Scientist: The target is the HicA-like toxin of the HicAB toxin-antitoxin system from Actinomycetes: MGYWKKHPRKDLEEVLEVYDQHGWRVEDPPKYYRVKCPCGDHQRSIHLTPSNPNYGKQALQWLYRQPCTETEGGAGCR

The starting minibinder is: SMEAAIAAELARPYVRELRRILRAARSKEERGFLADEYLDSSIPRIEREVERRGLSEEAVYILVDRLIETVKAFNS

Co-folded model of the target and the binder:
């Protein structure tokens, strides 16, 4: 259970939980979610009603491509 | 409000480009992908532009809402 307002789509709520597990900060402004990497150099939105059915999968793929996710400390962050 | 009027003006080029993208898409699937990609890529730029102008975060949400409504209107 995250500290943010639960995403209305269960699959996207699971995406946010994965981001949190990797140390990303989850923010829940009124119109979209914002996820920020631990070093603050990377962020993206996870919006409420994506049109693309593969949105959640693509958001996870984006997470795993970020250097902060795959390396300890800030050495891989850009 | 004055911030709402400024946000509406700032939204115009984003809405125009989004409509161009939506019209150019060759399928419903491509349209959905490109709409989501444009919205997500635009949000950080919108946040920086609003911050640089000294506007509140409300201006960001007005701008983003206009993009969301543009997609909804196109798909209706």
């Amino acid at each position: 259970m995250g500290y943010w307002k639960k995403h209305p789509r269960k699959d996207l709520e699971e995406v946010l939980e994965v981001y949190d597990q990797h140390g990303w900060r989850v923010e829940d402004p009124p119109k979209y979610y914002r996820v920020k990497c631990p070093c603050g150099d990377h962020q993206r939105s996870i919006h409420l009603t994506p049109s693309n059915p593969n949105y959640g999968k693509q958001a996870l793929q984006w997470l795993y491509r970020q250097p902060c996710t795959e390396t300890e400390g800030g050495a891989g962050c850009r | 409000s004055m911030e709402a009027a400024i946000a509406a003006e700032l939204a115009r080029p984003y809405v125009r480009e989004l409509r161009r993208i939506l019209r150019a898409a060759r399928s419903k699937e491509e349209r959905g992908f490109l709409a989501d990609e444009y919205l997500d890529s635009s949000i950080p730029r919108i946040e920086r532009e609003v911050e640089r102008r000294g506007l509140s975060e409300e201006a960001v949400y007005i701008l983003v809402d206009r993009l969301i409504e543009t997609v909804k209107a196109f798909n209706s």

Colleague: All the structures and outcomes here are computed predictions, not laboratory measurements.

Scientist: What does Leu39Ile do, in the binder's second helix?

Colleague: Its predicted effect is negative, so the starting design stays. Leucine rests against the target's His47, and with isoleucine the model cannot place the binder reliably. Branching closer to the backbone may fit less well in this setting.

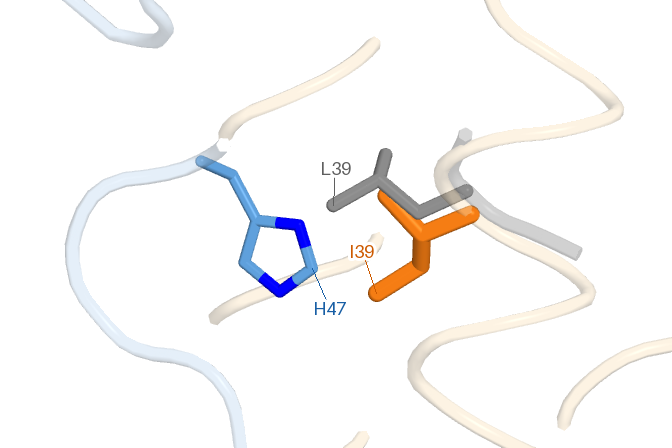
Leu39Ile beside target His47, with the old side chain gray, the new one orange and target residues blue. Throughout, dashed lines are the polar contacts of just the one model drawn; a bond that most other predictions lack is treated as absent in the text.

Scientist: And Phe33Arg, on the same helix?

Colleague: It is predicted to be tolerated, with no real change, and is not kept. Phenylalanine lies against the target's Asn52 and Gln58, whereas arginine only grazes them, suggesting that this packing contributes little.

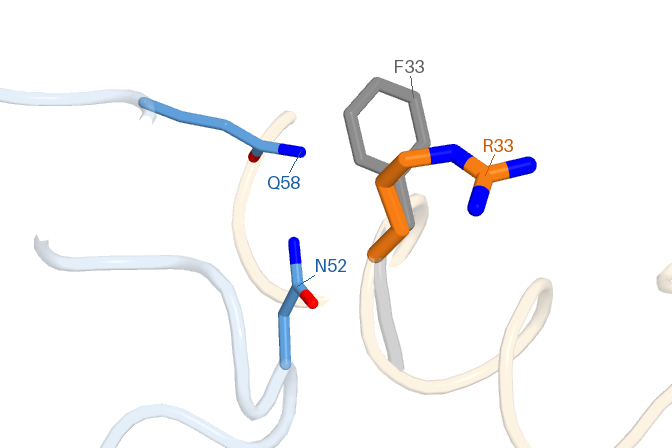
Phe33Arg with target Asn52 and Gln58.

Scientist: What about Asp36Arg, one turn along?

Colleague: That candidate is far less likely to bind, by the model. Aspartate hydrogen-bonds to the target's His47 and the backbone of Ser51 and Asn52, while nestling against Pro50 and Tyr55. Arginine is long, positive and a hydrogen-bond donor, so it probably cannot replace a compact acceptor. No dependable arrangement emerges, and Asp36 stays.

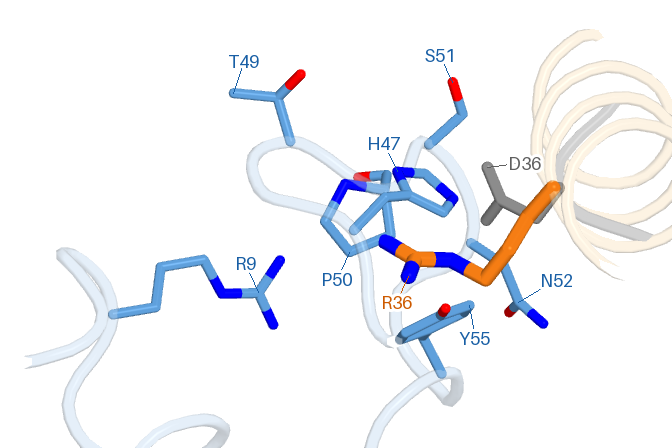
Asp36Arg laid onto the earlier pose, near target His47, Ser51, Asn52 and Tyr55.

Scientist: How does Gly32Ala + Tyr61Ala fare, across helices two and three?

Colleague: The pair is predicted to be advantageous and becomes the best design so far. Glycine hardly reaches the target's Ser51 and Asn52, but alanine settles against both, and it generally favors a helix too. At binder position 61, tyrosine's contacts with target Pro29, Pro30 and Tyr32 give way to alanine's with Pro30 and Lys31. Either mutation, or both, could supply the gain.

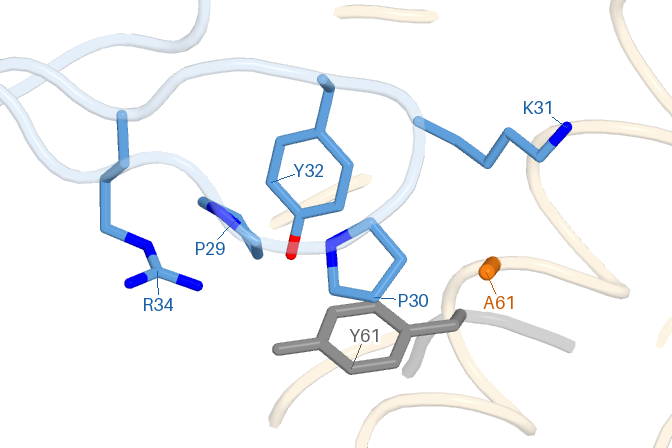
Tyr61Ala with target Pro29, Pro30, Lys31 and Tyr32.

Scientist: What happens with Val60Thr, in helix three?

Colleague: The predicted effect is positive, and it is carried forward. Both side chains sit against the target's Tyr32. Threonine keeps valine's shape but swaps a methyl for a hydroxyl, which might suit a partly exposed spot, though the contacts show no clear cause.

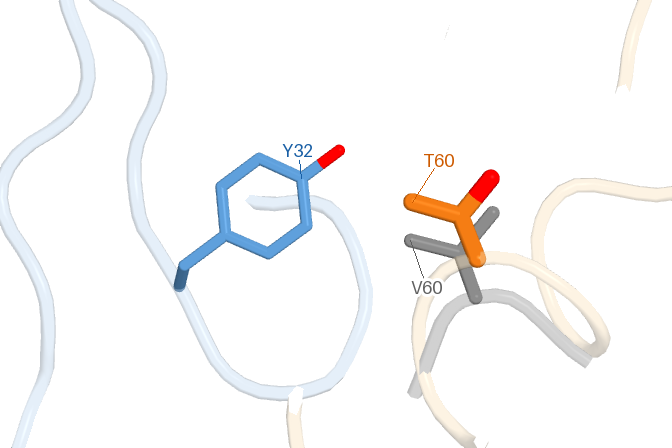
Val60Thr beside target Tyr32.

Scientist: And Ala32Met + Glu47Asp, both in helix two?

Colleague: Together they are predicted to be very damaging, so neither is kept. Binder Ala32 fits against the target's Ser51 and Asn52, while Glu47 hydrogen-bonds to target Tyr32 and forms a salt bridge with Arg34. The candidate's placement is uncertain. Methionine may crowd the loop, or the shorter aspartate may fall short of its partners.

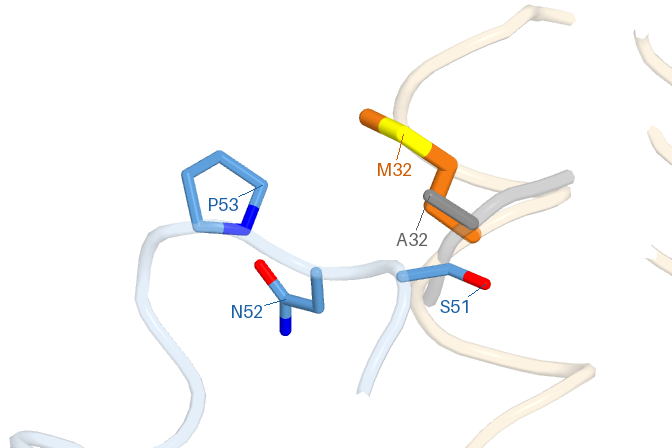
Ala32Met with target Ser51, Asn52 and Pro53.

Scientist: What does Ala61Ser do, in helix three?

Colleague: By the model, it makes the design less likely to bind, so alanine stays. Both residues touch the target's Pro30 and Lys31, leaving the drop unexplained by contacts. Serine's weaker helix preference is one possibility.

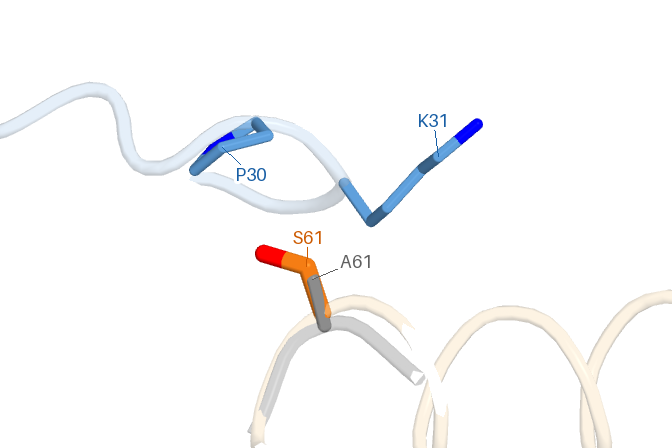
Ala61Ser against target Pro30 and Lys31.

Scientist: How about Ile68Val, further along that helix?

Colleague: This candidate is more likely to bind, by the model, and is now the best design so far. Either residue only brushes the target's Thr49, so the interface offers no evident reason. The smaller side chain may alter the binder's own packing.

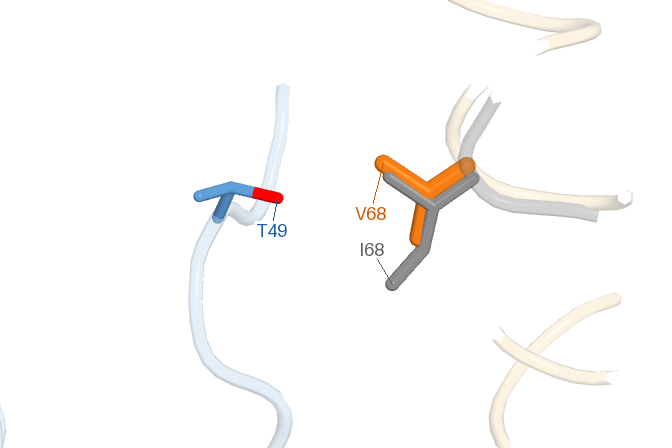
Ile68Val near target Thr49.

Scientist: What comes of Asp40Gln + Glu47Val, in helix two?

Colleague: The predicted effect is strongly negative, and both are discarded. Binder Asp40 forms a salt bridge with the target's Arg44 and hydrogen-bonds to its Ser45 and Tyr55, while Glu47 engages target Tyr32 and Arg34. Without these acids, the model finds no convincing complex. Losing the partners of two arginines is a plausible cause, but the mutations' shares cannot be separated.

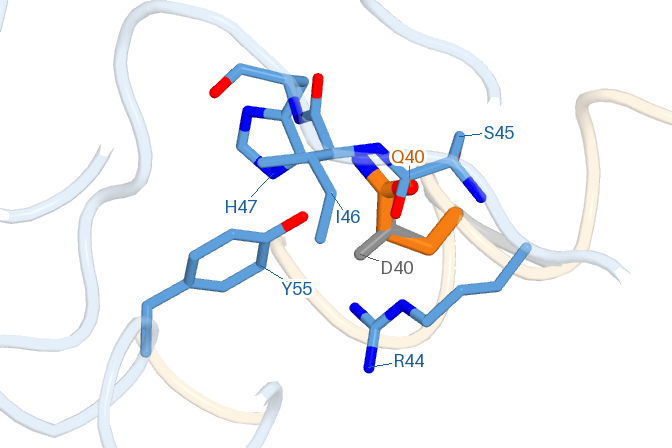
Asp40Gln laid onto the earlier pose, near target Arg44, Ser45, His47 and Tyr55.

Scientist: And Leu39Ile + Ile46Met, on the same helix?

Colleague: That combination is predicted to be advantageous, and both mutations are kept. Isoleucine lies against the target's His47 as leucine does, and binder position 46 makes no lasting target contact before or after. Elsewhere, binder Glu58 gains contact with target Pro30, and Asp40 trades its hydrogen bond to target Ser45 for packing.

Leu39Ile alone is unfavorable in the starting design, so context seems to matter. Met46 or the mutations already kept may accommodate it, or methionine's benefit may outweigh its cost.

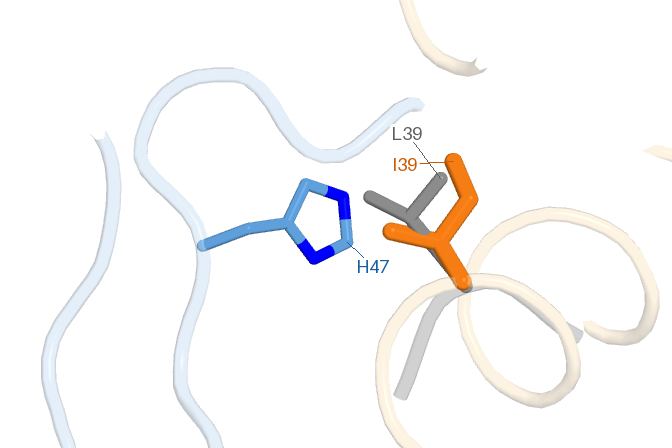
Leu39Ile next to target His47.

Scientist: What about Glu9Arg, in helix one?

Colleague: The predicted effect is neutral, and Glu9 stays. Neither residue holds a contact with the target, which probably explains why reversing the charge matters so little.

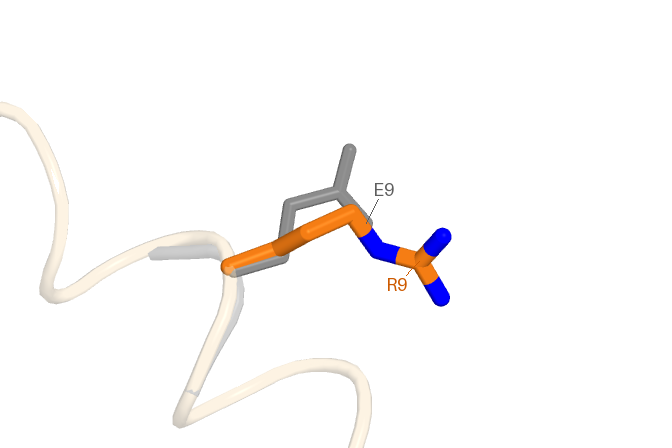
Glu9Arg, with no target residue close enough to draw.

Scientist: How does Asp36Pro fare, in helix two?

Colleague: It is predicted to be severely damaging and is dropped. Proline cannot reproduce aspartate's hydrogen bonds to the target's His47, Ser51 and Asn52, and it may also kink the helix. The binder's position becomes uncertain.

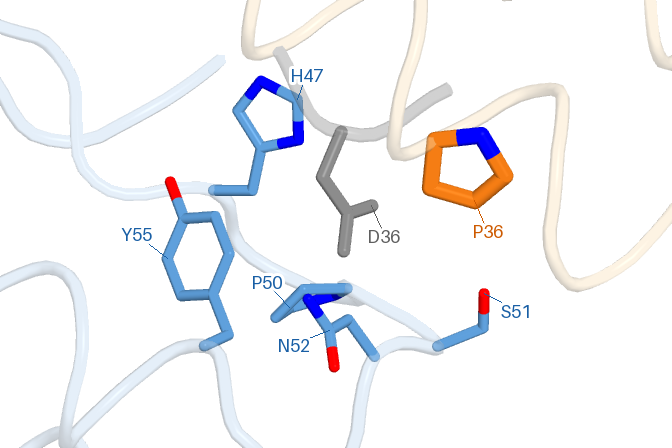
Asp36Pro with target His47, Pro50, Ser51, Asn52 and Tyr55.

Scientist: And Phe33Lys + Asp36Leu, in that same stretch?

Colleague: By the model, this candidate is much less likely to bind, so it is set aside. In the best design so far, Phe33 touches target Gln58 and Asp36 holds its polar network, while the candidate has no trustworthy placement. Since arginine is tolerated at 33, suspicion falls on leucine, whose side chain cannot hydrogen-bond, although the pair does not isolate it.

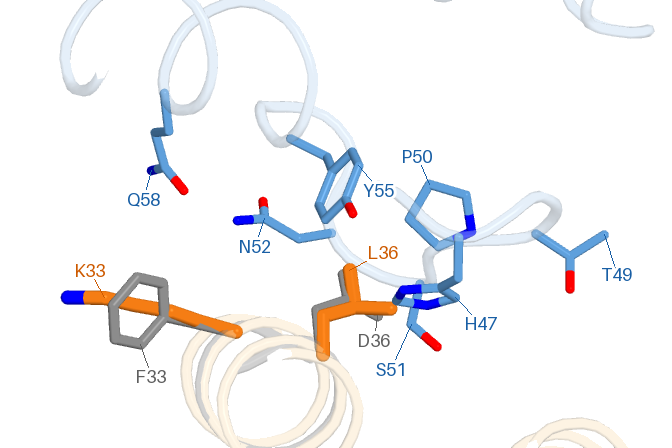
Phe33Lys + Asp36Leu laid onto the earlier pose, near target His47, Ser51, Asn52 and Gln58.

Scientist: What does Asp36Val + Ala61Leu do, across helices two and three?

Colleague: It has a large negative predicted effect, and neither mutation is adopted. The complex is too uncertain to read new contacts from. Valine lacks aspartate's acceptors for target His47 and the nearby loop, and leucine may fit poorly where alanine meets target Pro30 and Lys31. Either could contribute.

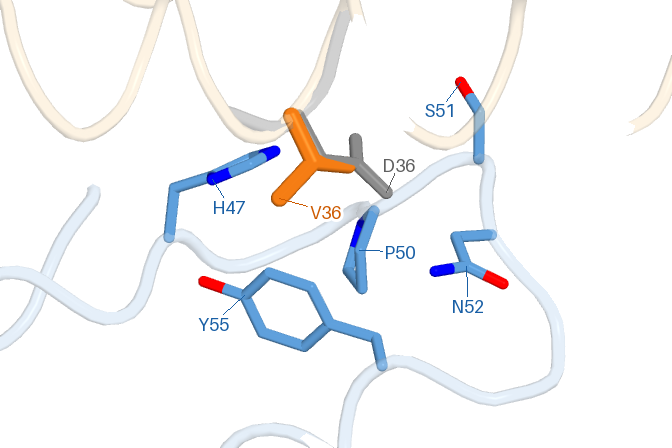
Asp36Val laid onto the earlier pose, near target His47, Ser51, Asn52 and Tyr55.

Scientist: How about Glu57Ala + Asp65Tyr, both in helix three?

Colleague: They are predicted to be highly damaging, so both acids stay. Glu57 leans on the target's Pro30, which alanine scarcely reaches. Asp65 forms a salt bridge with target Lys31, whereas tyrosine finds no consistent partner. The lost charge pair may matter most, but both contacts weaken together.

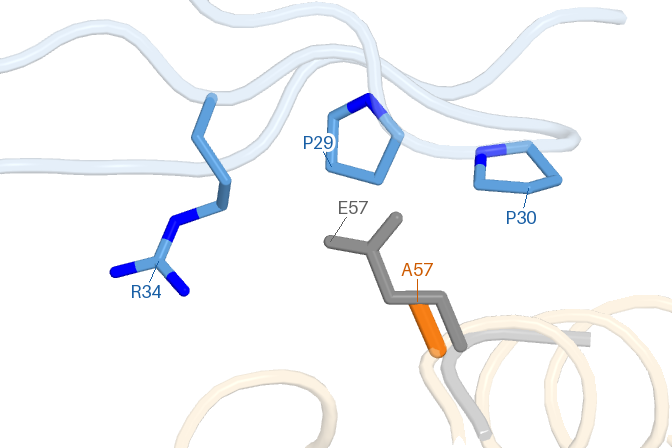
Glu57Ala with target Pro29, Pro30 and Arg34.

Scientist: And Asp40His + Glu57Leu, in helices two and three?

Colleague: The model rates that candidate far less likely to bind, and it is not kept. Binder Asp40 now pairs with the target's Arg44 and hydrogen-bonds to its His47 and Tyr55, while Glu57 touches target Pro30. After the mutations, no reliable binding position appears. Histidine's bulk and lack of negative charge could explain this, though leucine may share the blame.

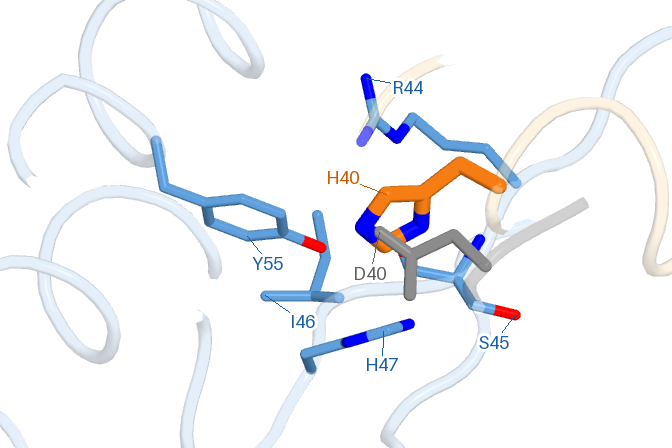
Asp40His with target Arg44, Ser45, His47 and Tyr55.

Scientist: What happens with Asp36Tyr + Ile43His, in helix two?

Colleague: The predicted effect is sharply negative, leaving the best design so far unchanged. Tyrosine puts a large ring where aspartate bonds to the target's His47, Ser51 and Asn52. Histidine puts a polar ring where isoleucine rests on target Tyr32 and Ser45. Either might disrupt the fit, and the model cannot settle on a complex.

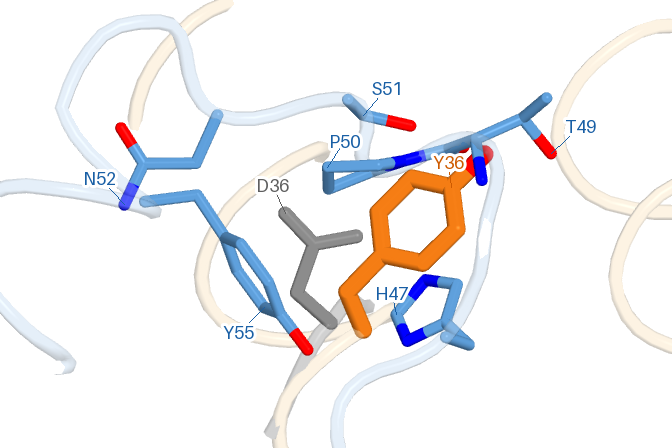
Asp36Tyr laid onto the earlier pose, near target His47, Ser51, Asn52 and Tyr55.

Scientist: Which design is best overall?

Colleague: The one carrying Gly32Ala + Leu39Ile + Ile46Met + Val60Thr + Tyr61Ala + Ile68Val. By the model, it is far more likely to bind than the start, and its interface is predicted with confidence.

Its sequence is: SMEAAIAAELARPYVRELRRILRAARSKEERAFLADEYIDSSIPRMEREVERRGLSEEATAILVDRLVETVKAFNS

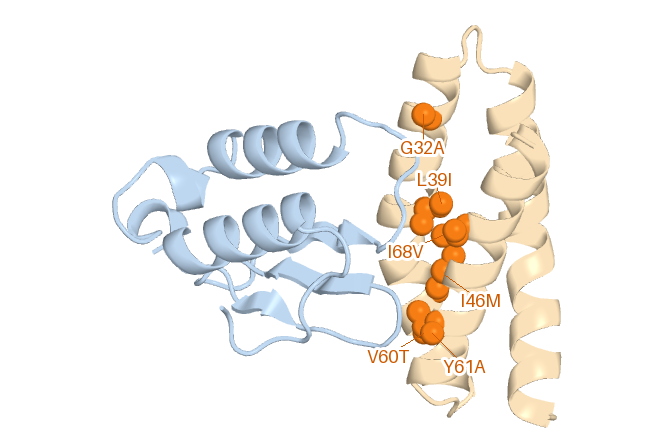
The final complex, with the target pale blue, the binder pale orange and side chains that differ from the start as orange spheres.

Scientist: So what does this target want from a binder?

Colleague: The predictions favor an acidic face on helices two and three. The clearest case is Asp36, a short hydrogen-bond acceptor for the target's His47 and the backbone of Ser51 and Asn52. Every candidate replacing it fares far worse. Binder Asp40, Glu47 and Asp65 pair with target Arg44, Arg34 and Lys31 respectively, though the evidence that they are needed comes only from double mutations.

Around these acids, the predictions favor modest side chains that fit closely: alanine at 32 and 61 against the target's loops, Ile39 against its His47, and Ile43, Thr60 and Val64 around its Tyr32. Ile39 is favored only in the candidate that also brings Met46, while binder positions 9 and 33 appear more permissive.

The predictions argue against removing the interface acids, putting proline or bulky or hydrophobic residues at 36, or using serine at 61. More tentatively, they also discourage enlarging the two alanines.